The starting design was a 121-residue nanobody (VHH) set against a Tobe domain protein from Microscilla. All structures here were predicted, and every change in binding was computed from them rather than measured.

Target sequence: MNQLTGNITSINSQAHLSLVQVLVAQHTLQVLLIDTPQTAEYLQTGQNIELLFKETEVLLALAPLSGNISVPNQLPCTVQAIVEDTLLSKVSLDFAGYRITSVVTTPALQQMQLALGQQVVAMVKANEIMLAS

Starting nanobody: QVQLQESGGGLVQPGGSLRLSCAASGRSISSYPMSWFRQAPGKEREFVAVARAGGGEAFYADSVQGRFTVSRDDAKNTVYLQMNSLKPEDTAVYYCAIQILTPGREYTNYWGQGTQVTVSA

The predicted pose of the binder on its target:
Amino acid sequence: MNQLTGNITSINSQAHLSLVQVLVAQHTLQVLLIDTPQTAEYLQTGQNIELLFKETEVLLALAPLSGNISVPNQLPCTVQAIVEDTLLSKVSLDFAGYRITSVVTTPALQQMQLALGQQVVAMVKANEIMLAS
Amino acid sequence: QVQLQESGGGLVQPGGSLRLSCAASGRSISSYPMSWFRQAPGKEREFVAVARAGGGEAFYADSVQGRFTVSRDDAKNTVYLQMNSLKPEDTAVYYCAIQILTPGREYTNYWGQGTQVTVSA
């Protein structure tokens, strides 16, 4: 489970959904929740919050794809470590001093031929991020 | 047991060019990513470029994109870095690396001894 710490800067709600902007270091992440300020006390602008997301939900790309892909969270990272196993492989990344792990299929990793120290873009969908206080 | 030897470094004026070579021995490079890194005084090594195996596209750090070109000659067991439009910020020791892939363990780089590139008026 990946964990980042940030500050809620914006909340837009409709029915049972909220689209939340969270500032982490100098990057704004989008989080889509089935919660509202009326149903969750933590959901307030200015609130310090933890962002949690699964390692298997982190996609990797070799170039920024802003505007060309519907994933809003595009995090510039540096490859720190790679552990290749039979079916699944782990890529450890540095994002603004945070450690993020991406779990990918081993054939997909092999196709990328990532280098240690290489700059990559980690992506995670807004609905795959959870907030915790 | 792979041995990597860089060469081609030197002193060059801003706007100039250099071509670095990295000769490998003791292991074929043909199935491994081959990378260039650099280390300026007082800084950590930073990624410069990777030449992927099997004719894959090369990838570059943003700071050198469009100015540097990495290539490989697997038959000669050698990788190259063509550095054009050099800037004082490119001054560093340049290292070649082969990325050793061991199933179930962390990937590791095996490093050459480095070659000095100095860009100054």

Numbering runs sequentially along each chain, without an antibody scheme. The nanobody's CDR3 lay along a target strand: Y107 paired backbones with target I82, G104 did so with target E84, and E106 rested on target V83. Y107 also hydrogen-bonded to E84 and packed against I82, E84 and L116 of the target.

Nearby, binder Q99 hydrogen-bonded to a target loop at the backbone of L114 and L116. From CDR2, V50 met target A115, R52 and A53 met target Q113, and F59 met target L62. Framework residues F37 and F47 together covered target A115, G117 and Q118.

Each swap was made in the nanobody and judged against the baseline, the best design up to that point.

## Design 1: A53Y

A53Y, in CDR2, was predicted to bind better and became the baseline. Alanine had hydrogen-bonded to target Q113 through its backbone. Tyrosine kept that bond and also packed against Q113, which probably accounted for the gain.

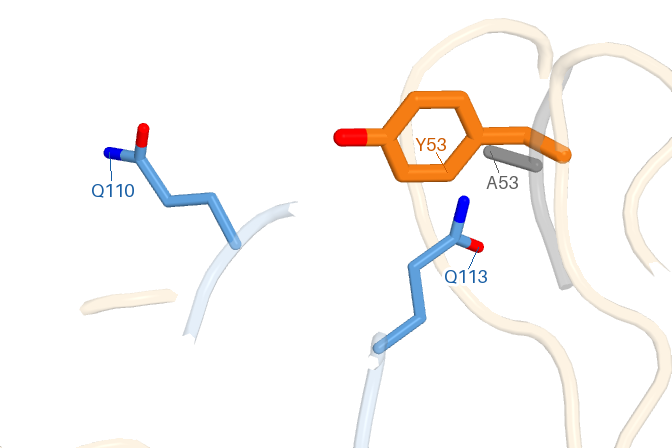
A53Y near target Q110 and Q113, with the old side chain in gray, the new one in orange and target residues in blue. Throughout, dashed lines are the polar contacts of just the one model drawn; only those that persist from model to model count as bonds in the text.

## Design 2: R105Y

The CDR3 swap R105Y ranked worse and was dropped. In the baseline, it was R105 that shared a backbone hydrogen bond with target E84. Tyrosine lost this bond and only grazed target I82, V83 and E84. A side chain can influence where its own backbone lies, which may have happened here.

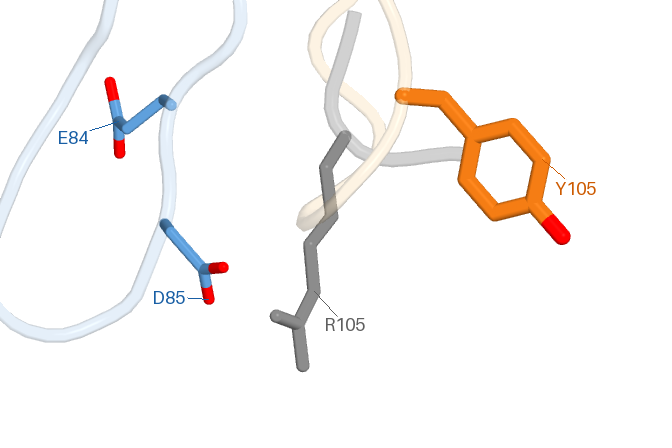
R105Y beside target E84 and D85.

## Design 3: Y107M

Y107M, also in CDR3, was predicted to destabilize the complex, so tyrosine stayed. Methionine preserved the backbone pairing and packing with target I82 but lost the packing and hydrogen bond with target E84. A flexible thioether was apparently a poor substitute for a hydroxyl-bearing ring.

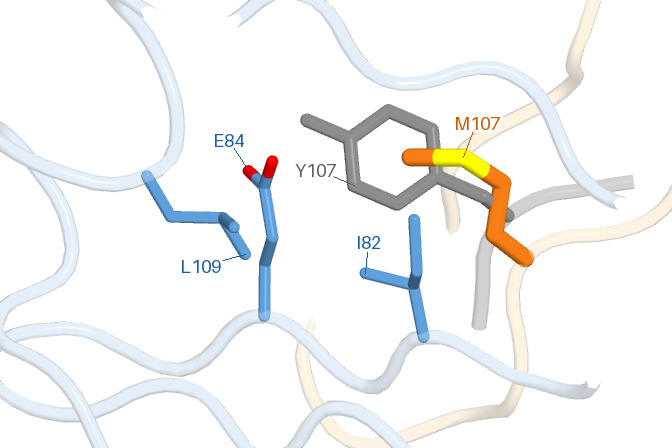
Y107M with target I82, E84 and L109.

## Design 4: L101A

Shortening a CDR3 side chain with L101A left the ranking about the same, and the baseline stood. Leucine had leaned on target E84, which alanine hardly reached. That contact seemed to contribute little.

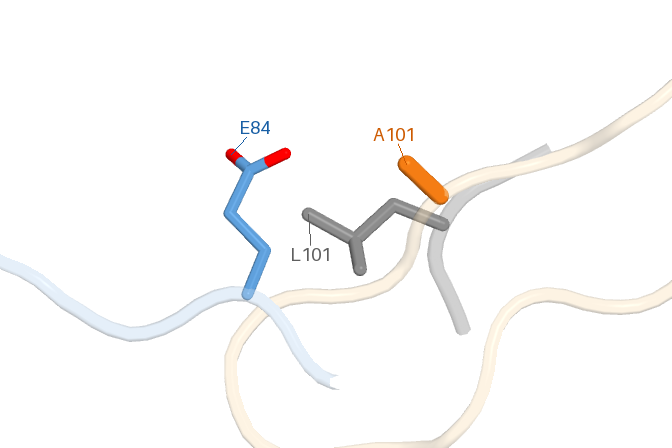
L101A next to target E84.

## Design 5: G56A

G56A, in CDR2, was predicted to be advantageous and was carried forward with A53Y. Glycine had made no consistent contact, and alanine only brushed target Q113, so the contacts did not explain the gain. One possibility is that alanine, which permits fewer backbone conformations, steadied the loop.

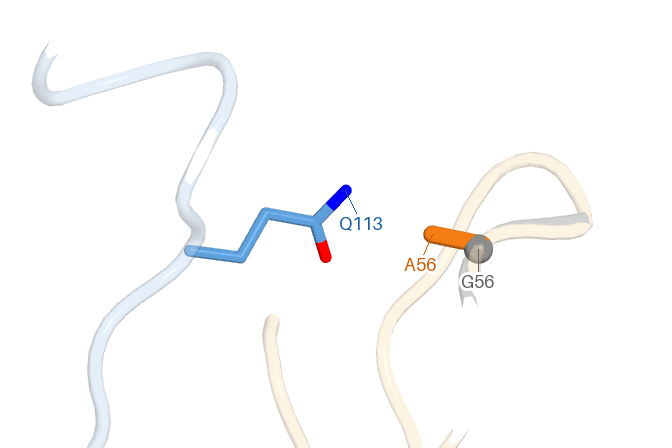
G56A and target Q113.

## Design 6: V50F

With V50F in CDR2, the nanobody was predicted to bind worse, and valine was retained. Valine had packed against target A115, while phenylalanine spread over Q113, L114 and A115. However, binder Q99 lost its own packing on A115, suggesting that the ring gained its contacts by crowding a neighbor.

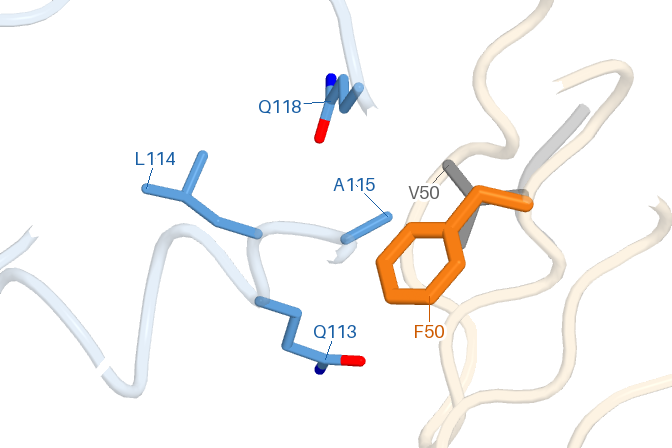
V50F among target Q113, L114, A115 and Q118.

## Design 7: P33L

The CDR1 swap P33L was predicted to stabilize the complex and joined A53Y and G56A in the baseline. Proline had scarcely touched target Q113, whereas leucine packed against Q113 and A115. Elsewhere, binder Q99 gained packing on target L116, and binder F47 lost it on A115. The longer aliphatic side chain probably filled the space beside the target loop more fully.

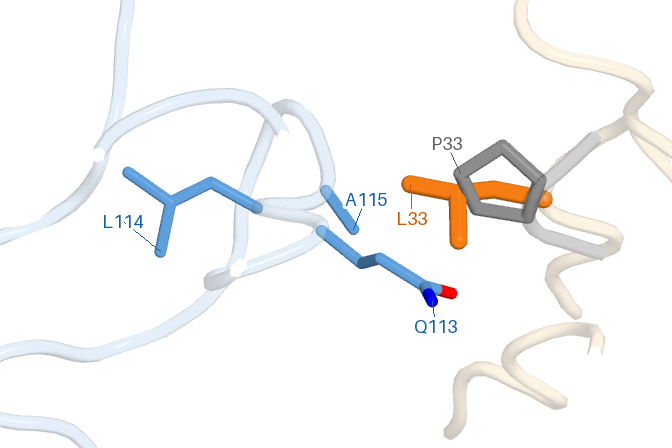
P33L alongside target Q113, L114 and A115.

## Design 8: F59M

F59M, in CDR2, was predicted to be tolerated, with no clear gain, and was not adopted. Methionine lay against target L62 as phenylalanine had. This hydrophobic contact did not appear to require an aromatic ring.

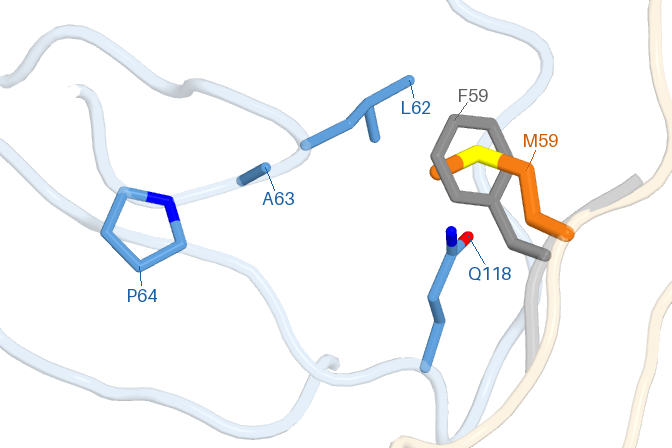
F59M with target L62, A63, P64 and Q118.

## Design 9: R52I

R52I, in CDR2, ranked far worse and was discarded. In the baseline, arginine hydrogen-bonded to the backbone of target M112 and packed against Q113. The variant could not be placed reliably on the target, so its contacts were unknown. Isoleucine's side chain cannot donate a hydrogen bond, which offered a plausible cause.

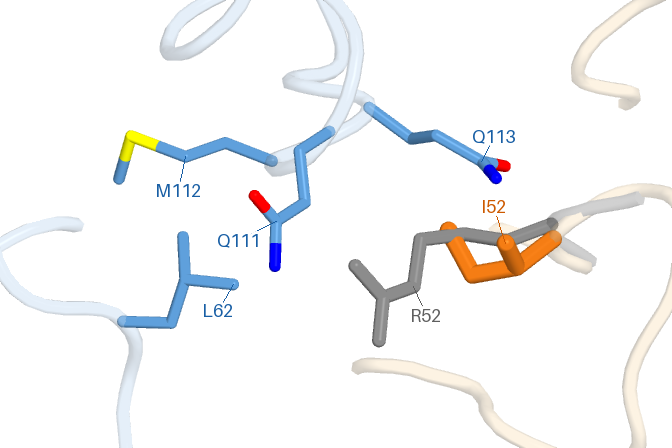
R52I, laid onto the earlier design's pose, with target L62, Q111, M112 and Q113.

## Design 10: Y107L

The CDR3 swap Y107L was predicted to be severely damaging, and the baseline was kept. Like methionine, leucine held on to target I82 but gave up the packing and hydrogen bond with E84. The backbone bond to E84 also shifted from binder R105 to G104, while R105 lost its packing on target D85 and binder Q99 its packing on target L116. Both replacements suggested that hydrophobic bulk alone could not stand in for tyrosine.

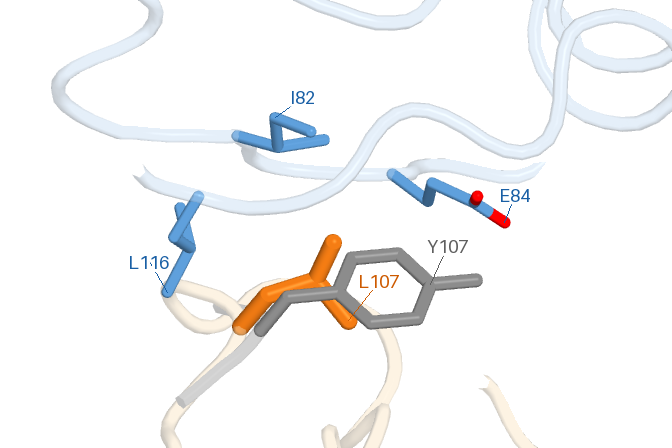
Y107L near target I82, E84 and L116.

## Design 11: R52M

The design carrying R52M in CDR2 was predicted to bind far worse and was set aside. Methionine still packed against target Q113, but the hydrogen bond to the M112 backbone was gone. This pointed to arginine's charged, hydrogen-bonding tip as the part that mattered.

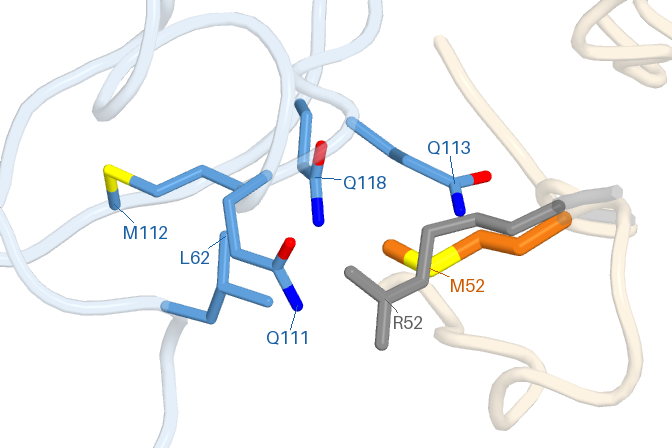
R52M among target L62, Q111, M112, Q113 and Q118.

## Design 12: E106Q

E106Q, in CDR3, ranked level with the baseline and was not carried forward. Glutamine rested on target V83 just as glutamate had. The residues are similar in shape, so the negative charge appeared dispensable against this nonpolar partner.

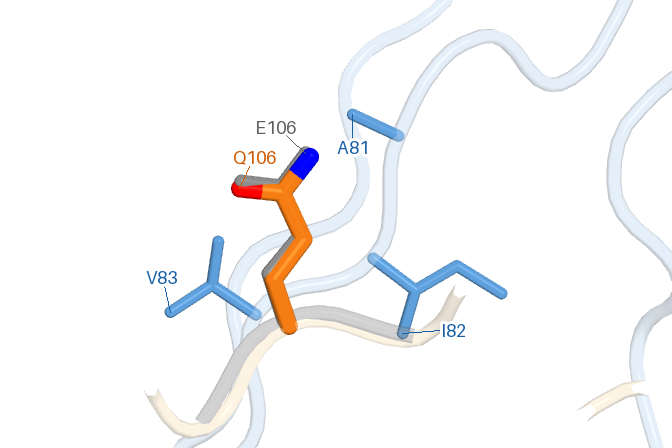
E106Q beside target A81, I82 and V83.

## Design 13: Y53F

Removing a CDR2 hydroxyl with Y53F was predicted to be neutral, and tyrosine remained. Phenylalanine kept both the backbone hydrogen bond and the packing with target Q113. The earlier gain over alanine therefore probably came from the ring.

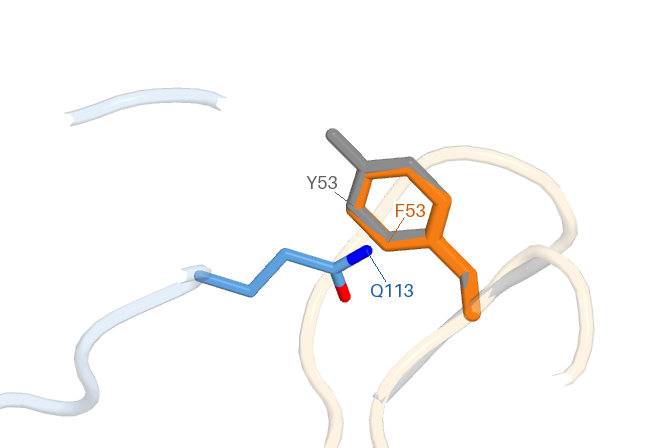
Y53F next to target Q113.

## Design 14: R52K

R52K, in CDR2, was predicted to bind about as well as the baseline, which kept arginine. Lysine reproduced the hydrogen bond to the target M112 backbone and the packing on Q113, and binder F59 picked up contact with target Q118. Together with isoleucine and methionine, this suggested a need for a long, positively charged donor. Such groups suit the exposed carbonyls at the end of a helix, where M112 sat.

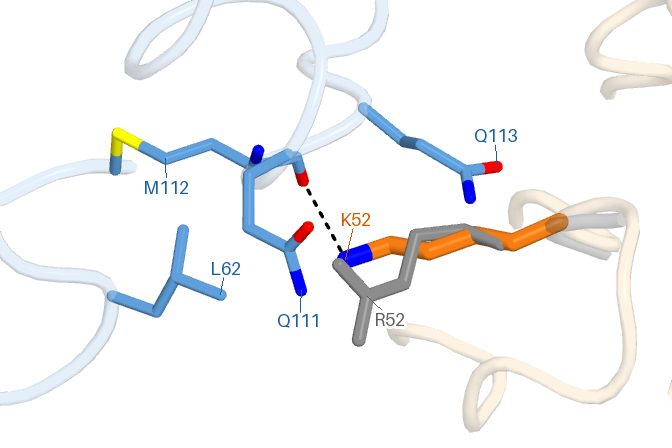
R52K with target L62, Q111, M112 and Q113.

## Design 15: F59Y

The ranking hardly moved with F59Y in CDR2, so phenylalanine stayed. Tyrosine left target L62, hydrogen-bonded to the backbone of target A63, and packed against A63 and Q118. The new contacts seemed only to offset the lost one.

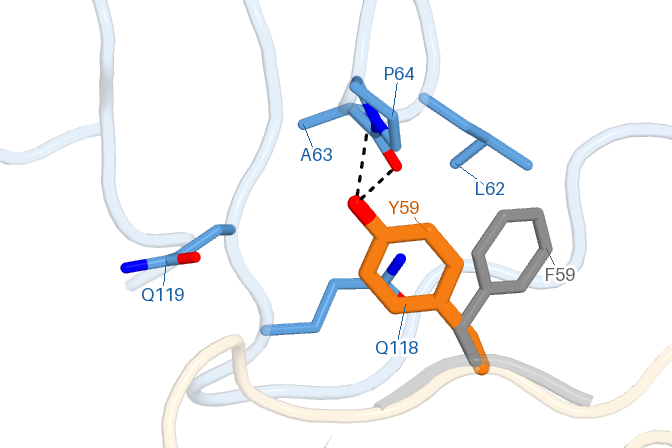
F59Y near target L62, A63, P64, Q118 and Q119.

## Design 16: Q99A

Q99A, in CDR3, was predicted to destabilize the complex greatly and was dropped. Glutamine had hydrogen-bonded to the backbone of target L114 and L116 and packed against A115 and L116. Alanine made no lasting contact.

Binder L33 also lost target A115, and binder R105 lost target E84 and D85. New contacts from binder G104 to E84 and Y107 to L116 did not compensate. The glutamine amide, able to both donate and accept hydrogen bonds, probably anchored the nanobody on this loop.

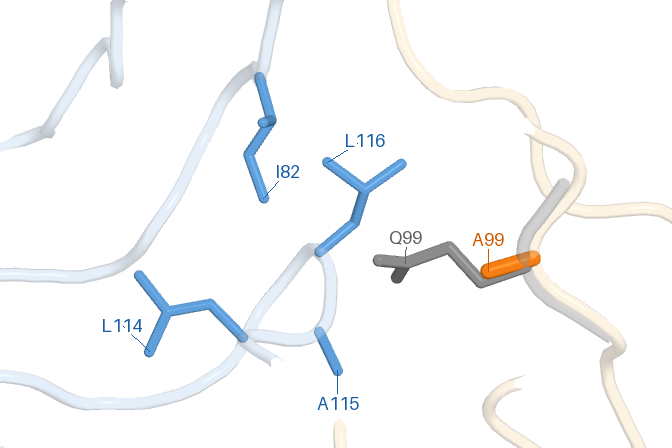
Q99A with target I82, L114, A115 and L116.

## Design 17: R105Y

R105Y, now made in CDR3 of the later baseline, again ranked worse and was not kept. Here arginine had packed against target D85 and formed a salt bridge with it, besides pairing backbones with E84. Tyrosine merely skimmed target I82, V83 and E84. Binder G104 took over the backbone bond, and packing on target L116 passed from binder Q99 to Y107. The lost salt bridge may have contributed, but the swap had also ranked worse when there was none to lose.

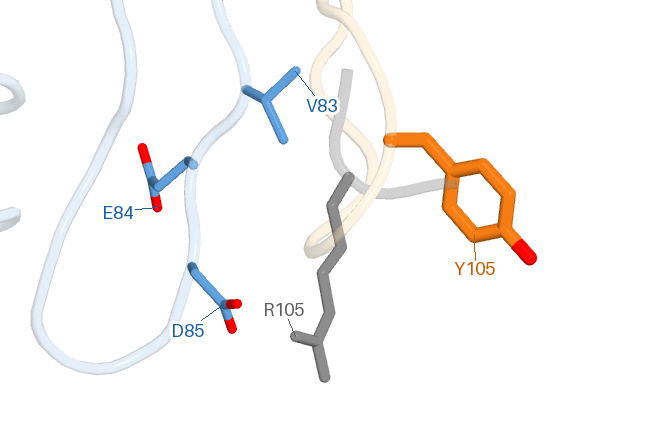
R105Y alongside target V83, E84 and D85.

## The resulting design and the target's preferences

The best design was P33L + A53Y + G56A. It ranked far better than the start, and its interface was predicted with confidence.

Final nanobody: QVQLQESGGGLVQPGGSLRLSCAASGRSISSYLMSWFRQAPGKEREFVAVARYGGAEAFYADSVQGRFTVSRDDAKNTVYLQMNSLKPEDTAVYYCAIQILTPGREYTNYWGQGTQVTVSA

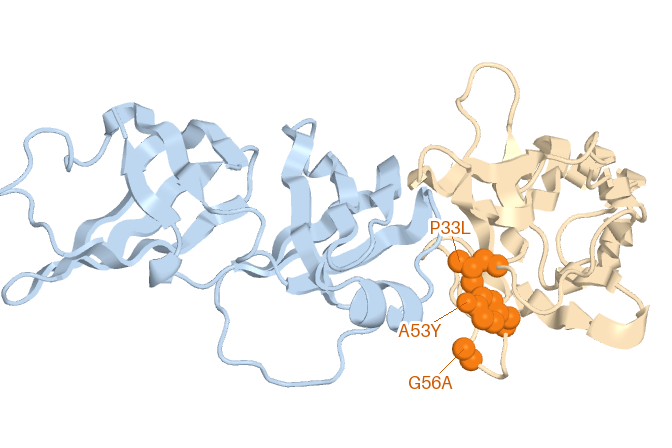
The whole final complex, with the target in pale blue, the binder in pale orange and the side chains of P33L + A53Y + G56A as orange spheres.

The predictions favored an interface carried by binder positions 52, 99 and 107. They called for arginine or lysine at 52 to reach the target M112 backbone, glutamine at 99 for the backbone of target L114 and L116, and tyrosine at 107 against target I82 and E84. Arginine was also preferred to tyrosine at 105, beside the target's acidic E84 and D85.

Around these anchors, the predictions favored leucine at 33 and an aromatic ring at 53, both against target Q113, and alanine over glycine at 56. Positions 59, 101 and 106 accepted the swaps tried without benefit. The predicted changes to avoid were nonpolar replacements at 52, 99 or 107, tyrosine at 105, and a bulky ring in place of the compact valine at 50.